Researcher: An arginine stands out from a strand of our target, a DUF7793 domain-containing protein from Flavobacteriales, in a site otherwise made mostly of helices and loops. The binder is an antibody Fv.

The target sequence is MIKRELYSASITFDSNQILLVTFKDKVDVDLVEMIKLVDVSLEIVNNTPFYLIVDARNILGNINHEARDYITKHEAYSKLNIAQAIIVNNMPIKILANFYIKFYAQPNPVRMFSDFEEGREWLMSQ

The starting design is VH: EVQLVQSGAEVKKPGASVKVSCKASGYSFTYSTIYWVRQAPGQGLEWIGEIEADLGETNFNEKFKSRATLTVDTSTSTAYLELSSLRSEDTAVYYCARGRLLAYWGQGTLVTVSS VL: DIQMTQSPSSLSASVGDRVTITCKASQNIKFYLAWFQQKPGKAPKGLIRSADILLSGVPSRFSGSGSGTDFTLTISSLQPEDFATYYCQQNYSGSLTFGQGTKVEIK

Predicted complex (target, then binder):
């Protein structure tokens, strides 16, 4: 297992090819932070295809428009990503929308869960 | 390990219906998407549609939308394709596959439509 | 619907030859293209995803390239077990479409 710590999140990559991004409490993610997050993720996966879990249960902050646009248009990241599970709880709709990668416009599977293990099982079925 | 086992070969007359089963074993069926693809003799692969096992949400090739029905039975981990109003050009091997990468395929079910 | 056109429809080659198969999409599909191999009487087997990412267990002599509308599958040194039909498949939109196939025969 490889682990990295950023301002906004911890990132791990395991032997099941699961890239886990766990967002920290009360962080805001701008373009500079998203570029770092993507760059670190690509470094640790090292051209290995990956299942992505975004654990957003603790986040109360915002991902700005530039950051969202950057990740959704990132070709290298999207080519390696097999599927994405987003783990959320009863968070405000505004915050939930900020983590919502264009759900119906995305060719790669994306699904939201309130339970981490259900999300993980869904991912491994993809 | 994931396995997809399909029902046996079928012979049908024009105008009839056929229902092909696809039983999954190994990992969780509940969260799977099951894809259906057919191949007429000597021809290429043709996507029919897909179904999400837990949500029952379907997506179809427009060509088949009016004649194809996709269902699942999660208690038996089995997906079904029903194709109605059969014609001779529906003679094909019908495959189920699991996952967006189509990494796991059933063995195929030959459906022959003849007068 | 996005149509996928393969070229050639068939080819014959000798063991050790470099084989190239092309696939053209009717519209821009970015990199959302996969390649499959099918041997007679068998279900298809995945080779490449996302235009150029080799699947696990696939020999390194297989490679993919391209983006947008034009894609290529290359076998760098053809082996006897590579006798098969090859299909490209787009997964950019909600509908899946396959190319018509390219049959590779070993001389």
């Amino acid at each position: 297992m490889i682990k990295r710590e950023l301002y906004s999140a911890s990132i791990t990559f395991d032997s099941n090819q699961i890239l886990l991004v766990t967002f920290k409490d009360k962080v805001d993610v701008d373009l500079v932070e998203m570029i770092k997050l993507v760059d670190v993720s690509l470094e640790i996966v090292n051209n290995t295809p990956f299942y992505l879990i975004v654990d957003a249960r603790n986040i109360l902050g915002n991902i700005n428009h530039e950051a969202r646009d950057y990740i959704t248009k990132h070709e290298a990241y999207s080519k390696l990503n097999i599927a994405q599970a987003i783990i959320v709880n009863n968070m405000p709709i505004k915050i939930l929308a900020n983590f919502y990668i264009k759900f119906y416009a995305q060719p790669n599977p994306v699904r939201m869960f309130s339970d981490f293990e259900e999300g993980r099982e869904w991912l491994m079925s993809q | 390990e994931v396995q997809l086992v399909q029902s046996g070969a079928e012979v049908k007359k024009p105008g009839a219906s056929v229902k092909v089963s696809c039983k999954a074993s190994g990992y969780s069926f509940t969260y799977s998407t099951i894809y259906w693809v057919r191949q007429a003799p000597g021809q290429g692969l043709e996507w029919i549609g897909e179904i999400e096992a837990d949500l029952g949400e379907t997506n179809f090739n427009e060509k088949f939308k009016s004649r194809a029905t996709l269902t699942v039975d999660t208690s038996t981990s089995t997906a079904y394709l029903e194709l109605s109003s059969l014609r001779s050009e529906d003679t094909a091997v019908y495959y189920c596959a699991r996952g967006r990468l189509l990494a796991y395929w059933g063995q195929g079910t030959l459906v022959t439509v003849s007068s | 619907d996005i149509q996928m056109t393969q070229s050639p429809s068939s080819l014959s080659a000798s063991v050790g030859d470099r084989v190239t198969i092309t696939c053209k999409a009717s519209q821009n599909i970015k990199f959302y293209l996969a390649w499959f191999q099918q041997k007679p009487g068998k279900a298809p087997k995945g080779l490449i995803r996302s235009a150029d990412i080799l699947l696990s267990g696939v020999p390194s002599r297989f490679s993919g390239s391209g983006s947008g509308t034009d894609f290529t599958l290359t076998i760098s040194s053809l082996q006897p077990e590579d006798f098969a039909t090859y299909y490209c498949q787009q997964n950019y939109s909600g509908s899946l479409t396959f190319g018509q196939g390219t049959k590779v025969e070993i001389k």

Modeller: That arginine is Arg111. All the structures and binding effects we discuss are computed, and none is measured. Numbering runs sequentially along each chain; antibody residues carry VH or VL, and unmarked residues are the target's.

Researcher: VL Phe31, in CDR-L1, rests against Glu75, Ser78 and Lys79 on a target helix. Does VL F31Y favour binding or disfavour it?

Modeller: Disfavours it, in the prediction, and the variant has no reliable placement on the target. Tyrosine adds only a hydroxyl, which may be awkward to accommodate against that helix.

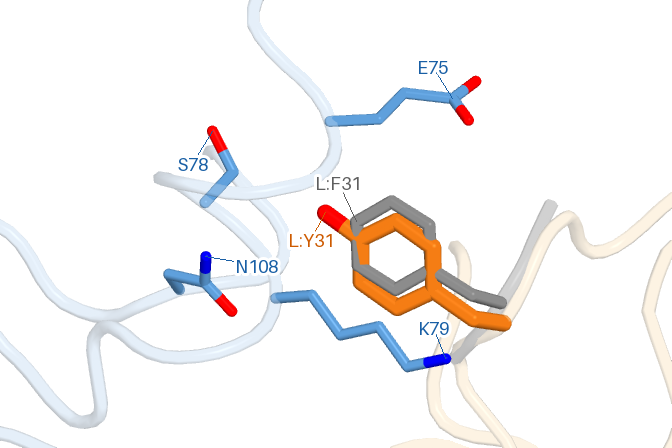
VL F31Y near Glu75, Ser78 and Lys79, with the old side chain gray, the new one orange and target residues blue. Throughout, dashed lines are the polar contacts of just the one model drawn; the description keeps to bonds found in a majority of the models.

Researcher: VH Arg100, in CDR-H3, hydrogen-bonds to Asn108 and the Pro107 backbone, and touches Pro109. With VH R100L, is binding tightened or loosened?

Modeller: Loosened, by the look of the model, with the binding arrangement left uncertain. Leucine's side chain cannot donate hydrogen bonds, which this target loop probably needs.

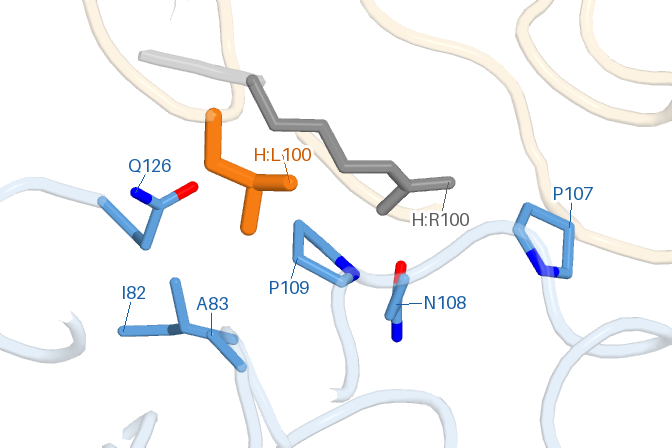
VH R100L beside Pro107, Asn108 and Pro109.

Researcher: VH Gly99 only grazes Ser125 and Gln126, while VL Tyr32 lies against Pro107. Is the VH G99D + VL Y32R variant going to bind worse?

Modeller: Yes, far worse, as predicted, and it yields no dependable contacts. Aspartate could crowd the loop where glycine sat, and arginine gives up a ring against proline. This pair cannot tell us which matters more.

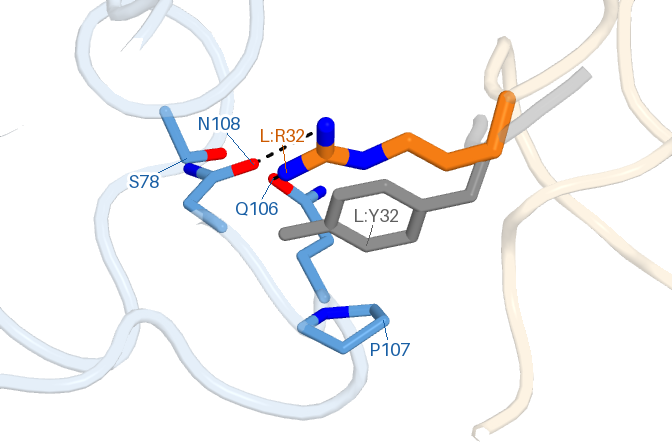
VL Y32R near Gln106, Pro107 and Asn108.

Researcher: Back to VH Arg100 and its hold on the Pro107 to Pro109 loop. True or false: VH R100K makes the antibody a weaker binder.

Modeller: False, it is predicted to become stronger, and this is now the best design so far. Lysine keeps the hydrogen bond to the Pro107 backbone and the contact with Pro109, but drops the bond to Asn108. Its slimmer tip may fit more easily, though the contacts alone don't explain the gain.

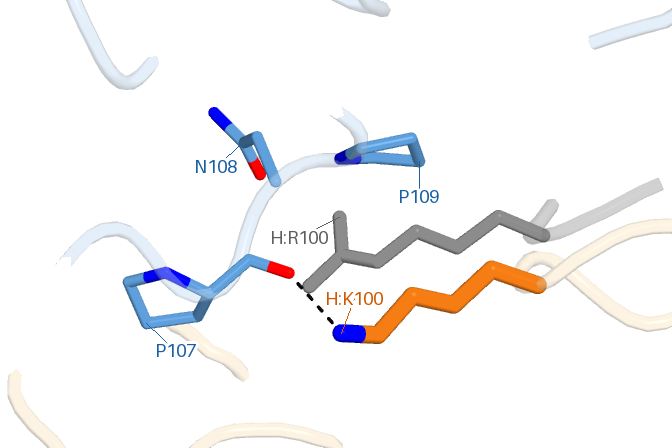
VH R100K with Pro107, Asn108 and Pro109.

Researcher: VH Tyr31 leans on Glu121 and Trp122, and its backbone bonds to Gln126. VL Arg49, in the framework, bonds to the backbone of Lys79 and Asn81. Does VH Y31R + VL R49H favour binding?

Modeller: It strongly disfavours it in the calculation, and no clear docking emerges. Losing the aromatic ring or shortening the hydrogen-bond donor could each be responsible.

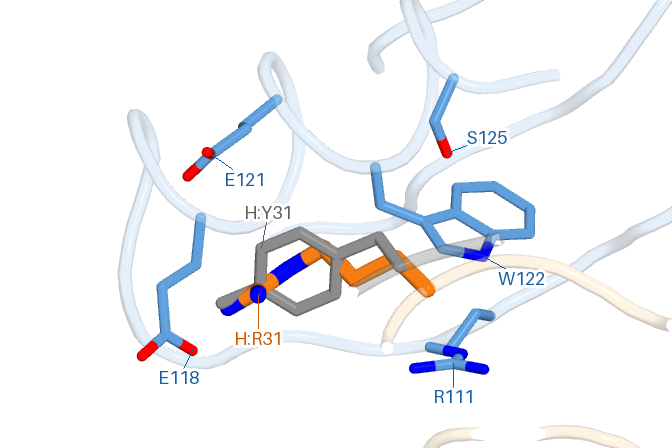
VH Y31R near Glu118, Glu121 and Trp122.

Researcher: VH Lys100 holds the Pro107 backbone and touches Pro109. With VH K100M, is binding tightened or loosened?

Modeller: Loosened, the model suggests, and its position on the target is doubtful. Methionine has much of lysine's reach but no donor. Together with leucine, that implies a greasy side chain is insufficient here.

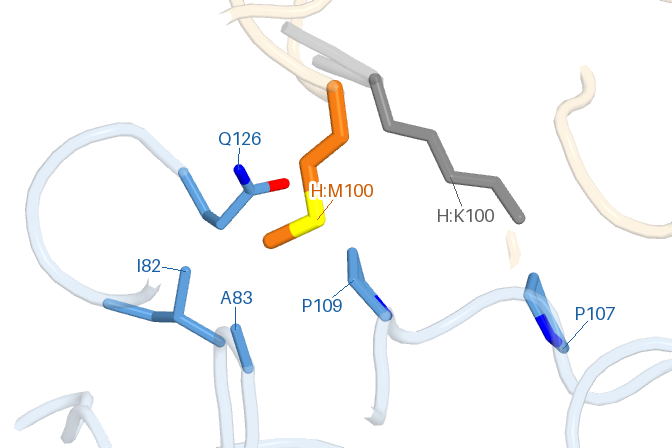
VH K100M near Pro107, Pro109 and Gln126.

Researcher: VH Tyr27 now just brushes Glu121, and VL Phe31 still covers Glu75, Ser78 and Lys79. Is VH Y27F + VL F31D going to bind worse?

Modeller: Yes, the forecast is much worse, with no trustworthy structure. Aspartate removes a broad ring and puts negative charge near Glu75, so I suspect it, but the two substitutions are not separated.

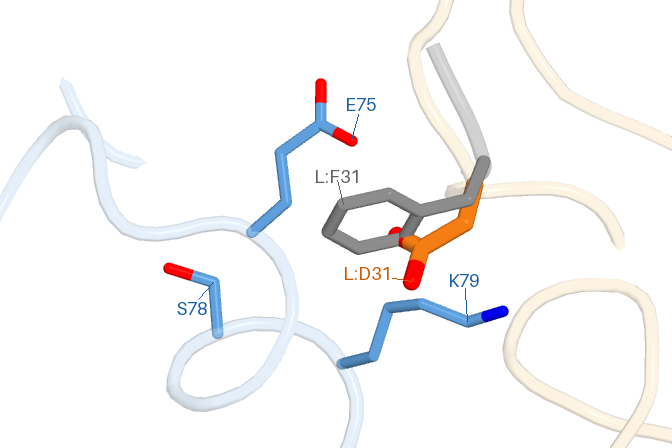
VL F31D, laid onto the earlier design's pose, with Glu75, Ser78 and Lys79.

Researcher: VL Tyr92, in CDR-L3, also sits against Pro107. True or false: VL Y92W weakens binding.

Modeller: False; predicted binding barely shifts. Tryptophan meets the same proline and finds no new partner, so either aromatic face seems adequate. We keep tyrosine.

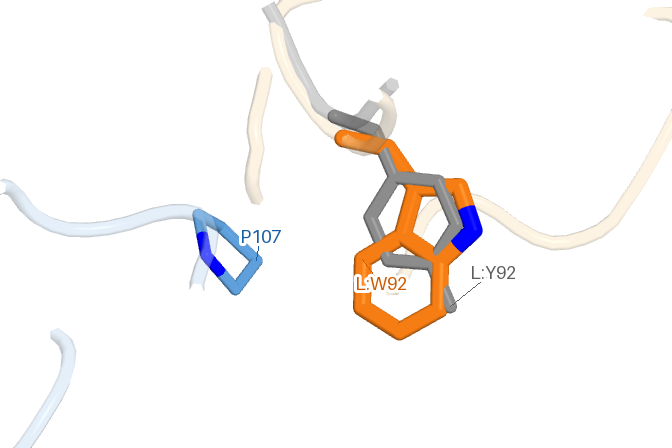
VL Y92W next to Pro107.

Researcher: VH Arg98, in CDR-H3, lies along Ser125 and hydrogen-bonds to its backbone. Does VH R98S favour binding or disfavour it?

Modeller: Disfavours it heavily, by prediction, and the complex is left ill-defined. Serine is probably too short to reach that helix end. The arginine may also support the shape of its own loop.

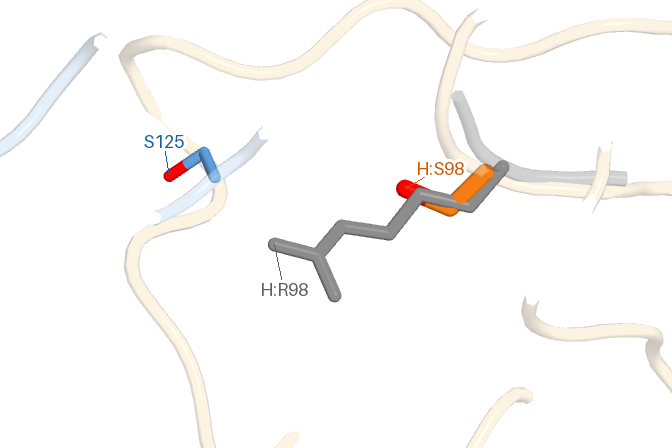
VH R98S beside Ser125.

Researcher: Consider VH Lys100 again, with its bond to the Pro107 backbone. With VH K100T, is binding tightened or loosened?

Modeller: Seemingly neither, in the model. Threonine keeps the Pro109 contact and trades Pro107 for Gln126, bonding to its backbone through both side chain and main chain. So this position appears to need a hydrogen bond to target backbone more than a positive charge. Lysine stays.

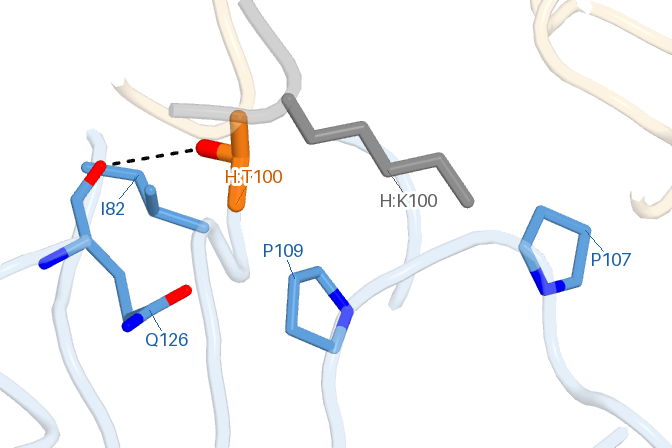
VH K100T with Pro107, Pro109 and Gln126.

Researcher: VH Tyr27 skims Glu121, and VL Tyr32 presses on Pro107. Is VH Y27P + VL Y32H going to bind worse?

Modeller: Yes, the computed loss is large, and no convincing placement remains. Proline could distort CDR-H1, while histidine offers Pro107 a smaller, more polar ring. Neither can be blamed alone.

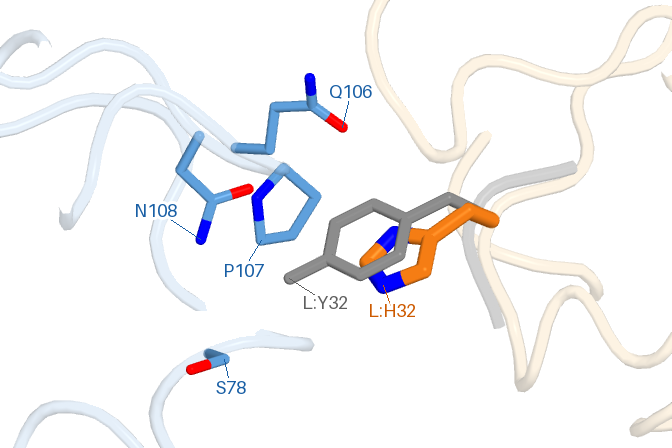
VL Y32H near Gln106, Pro107 and Asn108.

Researcher: VH Glu52, in CDR-H2, hardly reaches Arg111. VL Ile53, in CDR-L2, contacts Lys79 and Leu80. True or false: VH E52I + VL I53Y weakens binding.

Modeller: False, it is predicted to become far stronger, making this the best design so far. VH Ile52 nestles against Tyr100 and Tyr104, and VL Tyr53 meets Pro49. Elsewhere, VH Tyr31 gains contact with Phe113, a hydrogen bond to Glu118 and a backbone bond to Ser125, while VL Arg49 loses its bonds to Lys79 and Asn81. Replacing a poorly paired charge with a hydrophobic group beside aromatic rings plausibly helps, but this variant alone cannot assign credit.

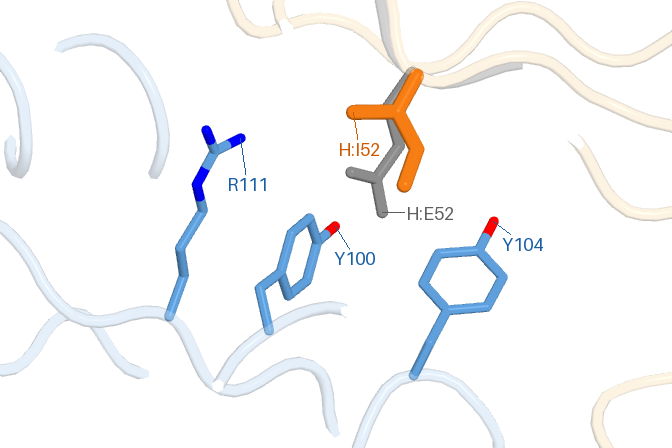
VH E52I, with the old binder laid onto the new pose, near Tyr100, Tyr104 and Arg111.

Researcher: VL Tyr53 now rests on Pro49. Does reverting it, VL Y53I, favour binding or disfavour it?

Modeller: Neither, it seems from the prediction. Isoleucine returns to Lys79, VL Arg49 regains its bond to the Lys79 backbone, and VH Tyr27 touches Met124. Since the improvement survives, VH E52I probably supplies most of it. The best design so far retains VL Tyr53.

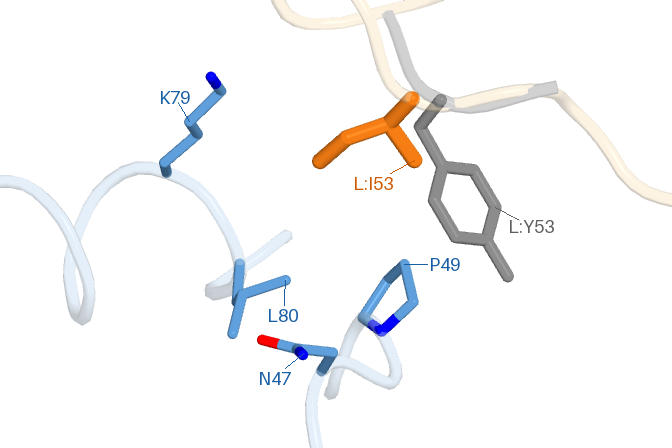
VL Y53I among Pro49, Lys79 and Leu80.

Researcher: VH Gly56, in CDR-H2, has no lasting contact with the target. With VH G56L, is binding tightened or loosened?

Modeller: Seemingly neither, as computed. Leucine finds no steady partner either, so its extra hydrophobic surface presumably goes unused. Glycine remains.

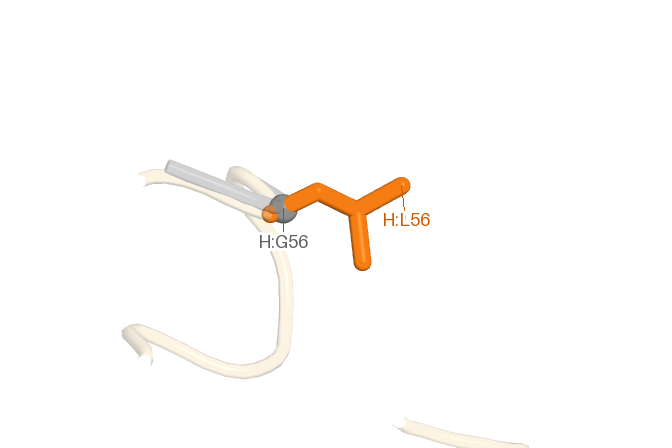
VH G56L, with no target residue close enough to be drawn.

Researcher: VL Tyr32 now lies against Pro107 and Asn108 and hydrogen-bonds to the latter. Is VL Y32R on its own going to bind worse?

Modeller: Yes, worse in the prediction. Arginine still touches Pro107 and bonds to Asn108, but the close fit against Asn108 goes, as does a hydrogen bond from VH Tyr35 to Tyr104. The tyrosine ring may steady the interface in a way a flexible chain cannot, which also fits both earlier pairs that replaced it.

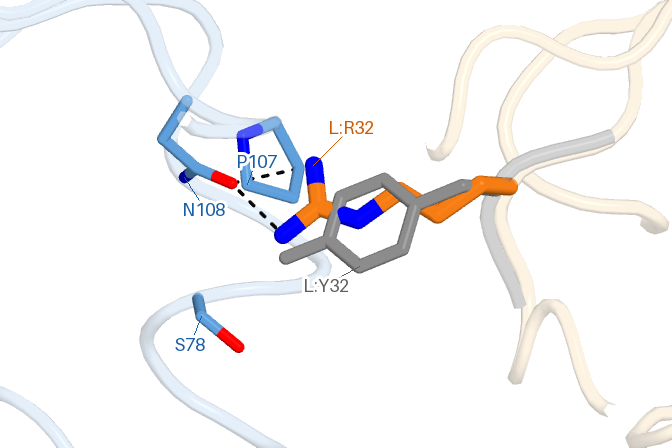
VL Y32R with Ser78, Pro107 and Asn108.

Researcher: VH Asp54, in CDR-H2, forms a salt bridge with Arg111. True or false: VH D54I weakens binding.

Modeller: True, it is expected to become much weaker, and no credible complex emerges. Isoleucine likely leaves Arg111 without its charge partner. The contrast with VH position 52 is instructive: that acid was scarcely engaged, whereas this one is directly paired.

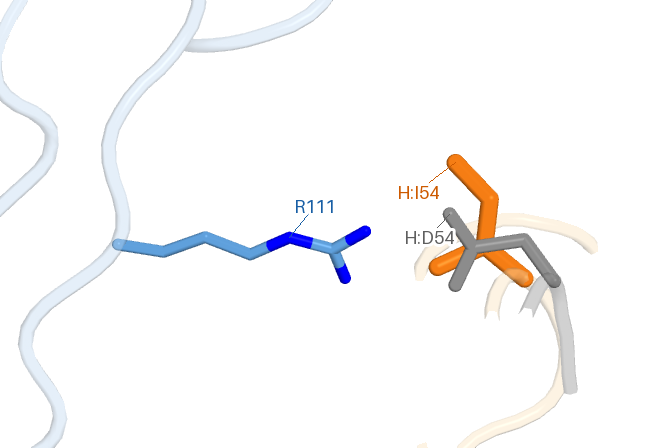
VH D54I, laid onto the earlier design's pose, beside Arg111.

Researcher: Which design comes out best overall?

Modeller: The one carrying VH E52I + VH R100K + VL I53Y. It is predicted to bind far better than the start, with moderate confidence in the interface.

Its sequence is VH: EVQLVQSGAEVKKPGASVKVSCKASGYSFTYSTIYWVRQAPGQGLEWIGEIIADLGETNFNEKFKSRATLTVDTSTSTAYLELSSLRSEDTAVYYCARGKLLAYWGQGTLVTVSS VL: DIQMTQSPSSLSASVGDRVTITCKASQNIKFYLAWFQQKPGKAPKGLIRSADYLLSGVPSRFSGSGSGTDFTLTISSLQPEDFATYYCQQNYSGSLTFGQGTKVEIK

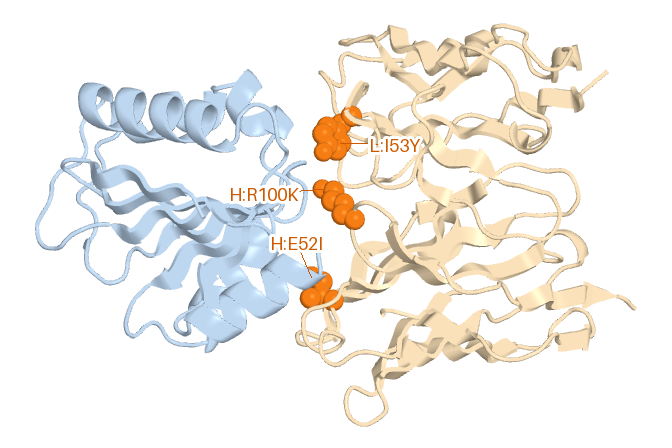
The whole final complex, with the target pale blue, the binder pale orange and side chains that differ from the start as orange spheres.

Researcher: So what does this target want from a binder?

Modeller: The predictions favour a hydrophobic side chain at VH 52 against Tyr100 and Tyr104, next to an acid at VH 54 for Arg111. They favour a side chain at VH 100 that can hydrogen-bond to target backbone, with lysine and threonine about equal and arginine behind, and a long arginine at VH 98 beside Ser125.

Aromatic rings appear to carry much of the rest: phenylalanine at VL 31 against Ser78 and Lys79, tyrosine at VL 32 on Pro107 and Asn108, and tyrosine or tryptophan at VL 92. VH Tyr31 spans Phe113, Glu118, Glu121 and Trp122, and VL Asp52 pairs with Lys79, though neither is tested alone. VL 53 accepts isoleucine or tyrosine, and bulk at VH 56 adds nothing apparent.

The predictions argue against purely hydrophobic side chains at VH 54 or VH 100, a short one at VH 98, arginine at VL 32, and even an added hydroxyl at VL 31.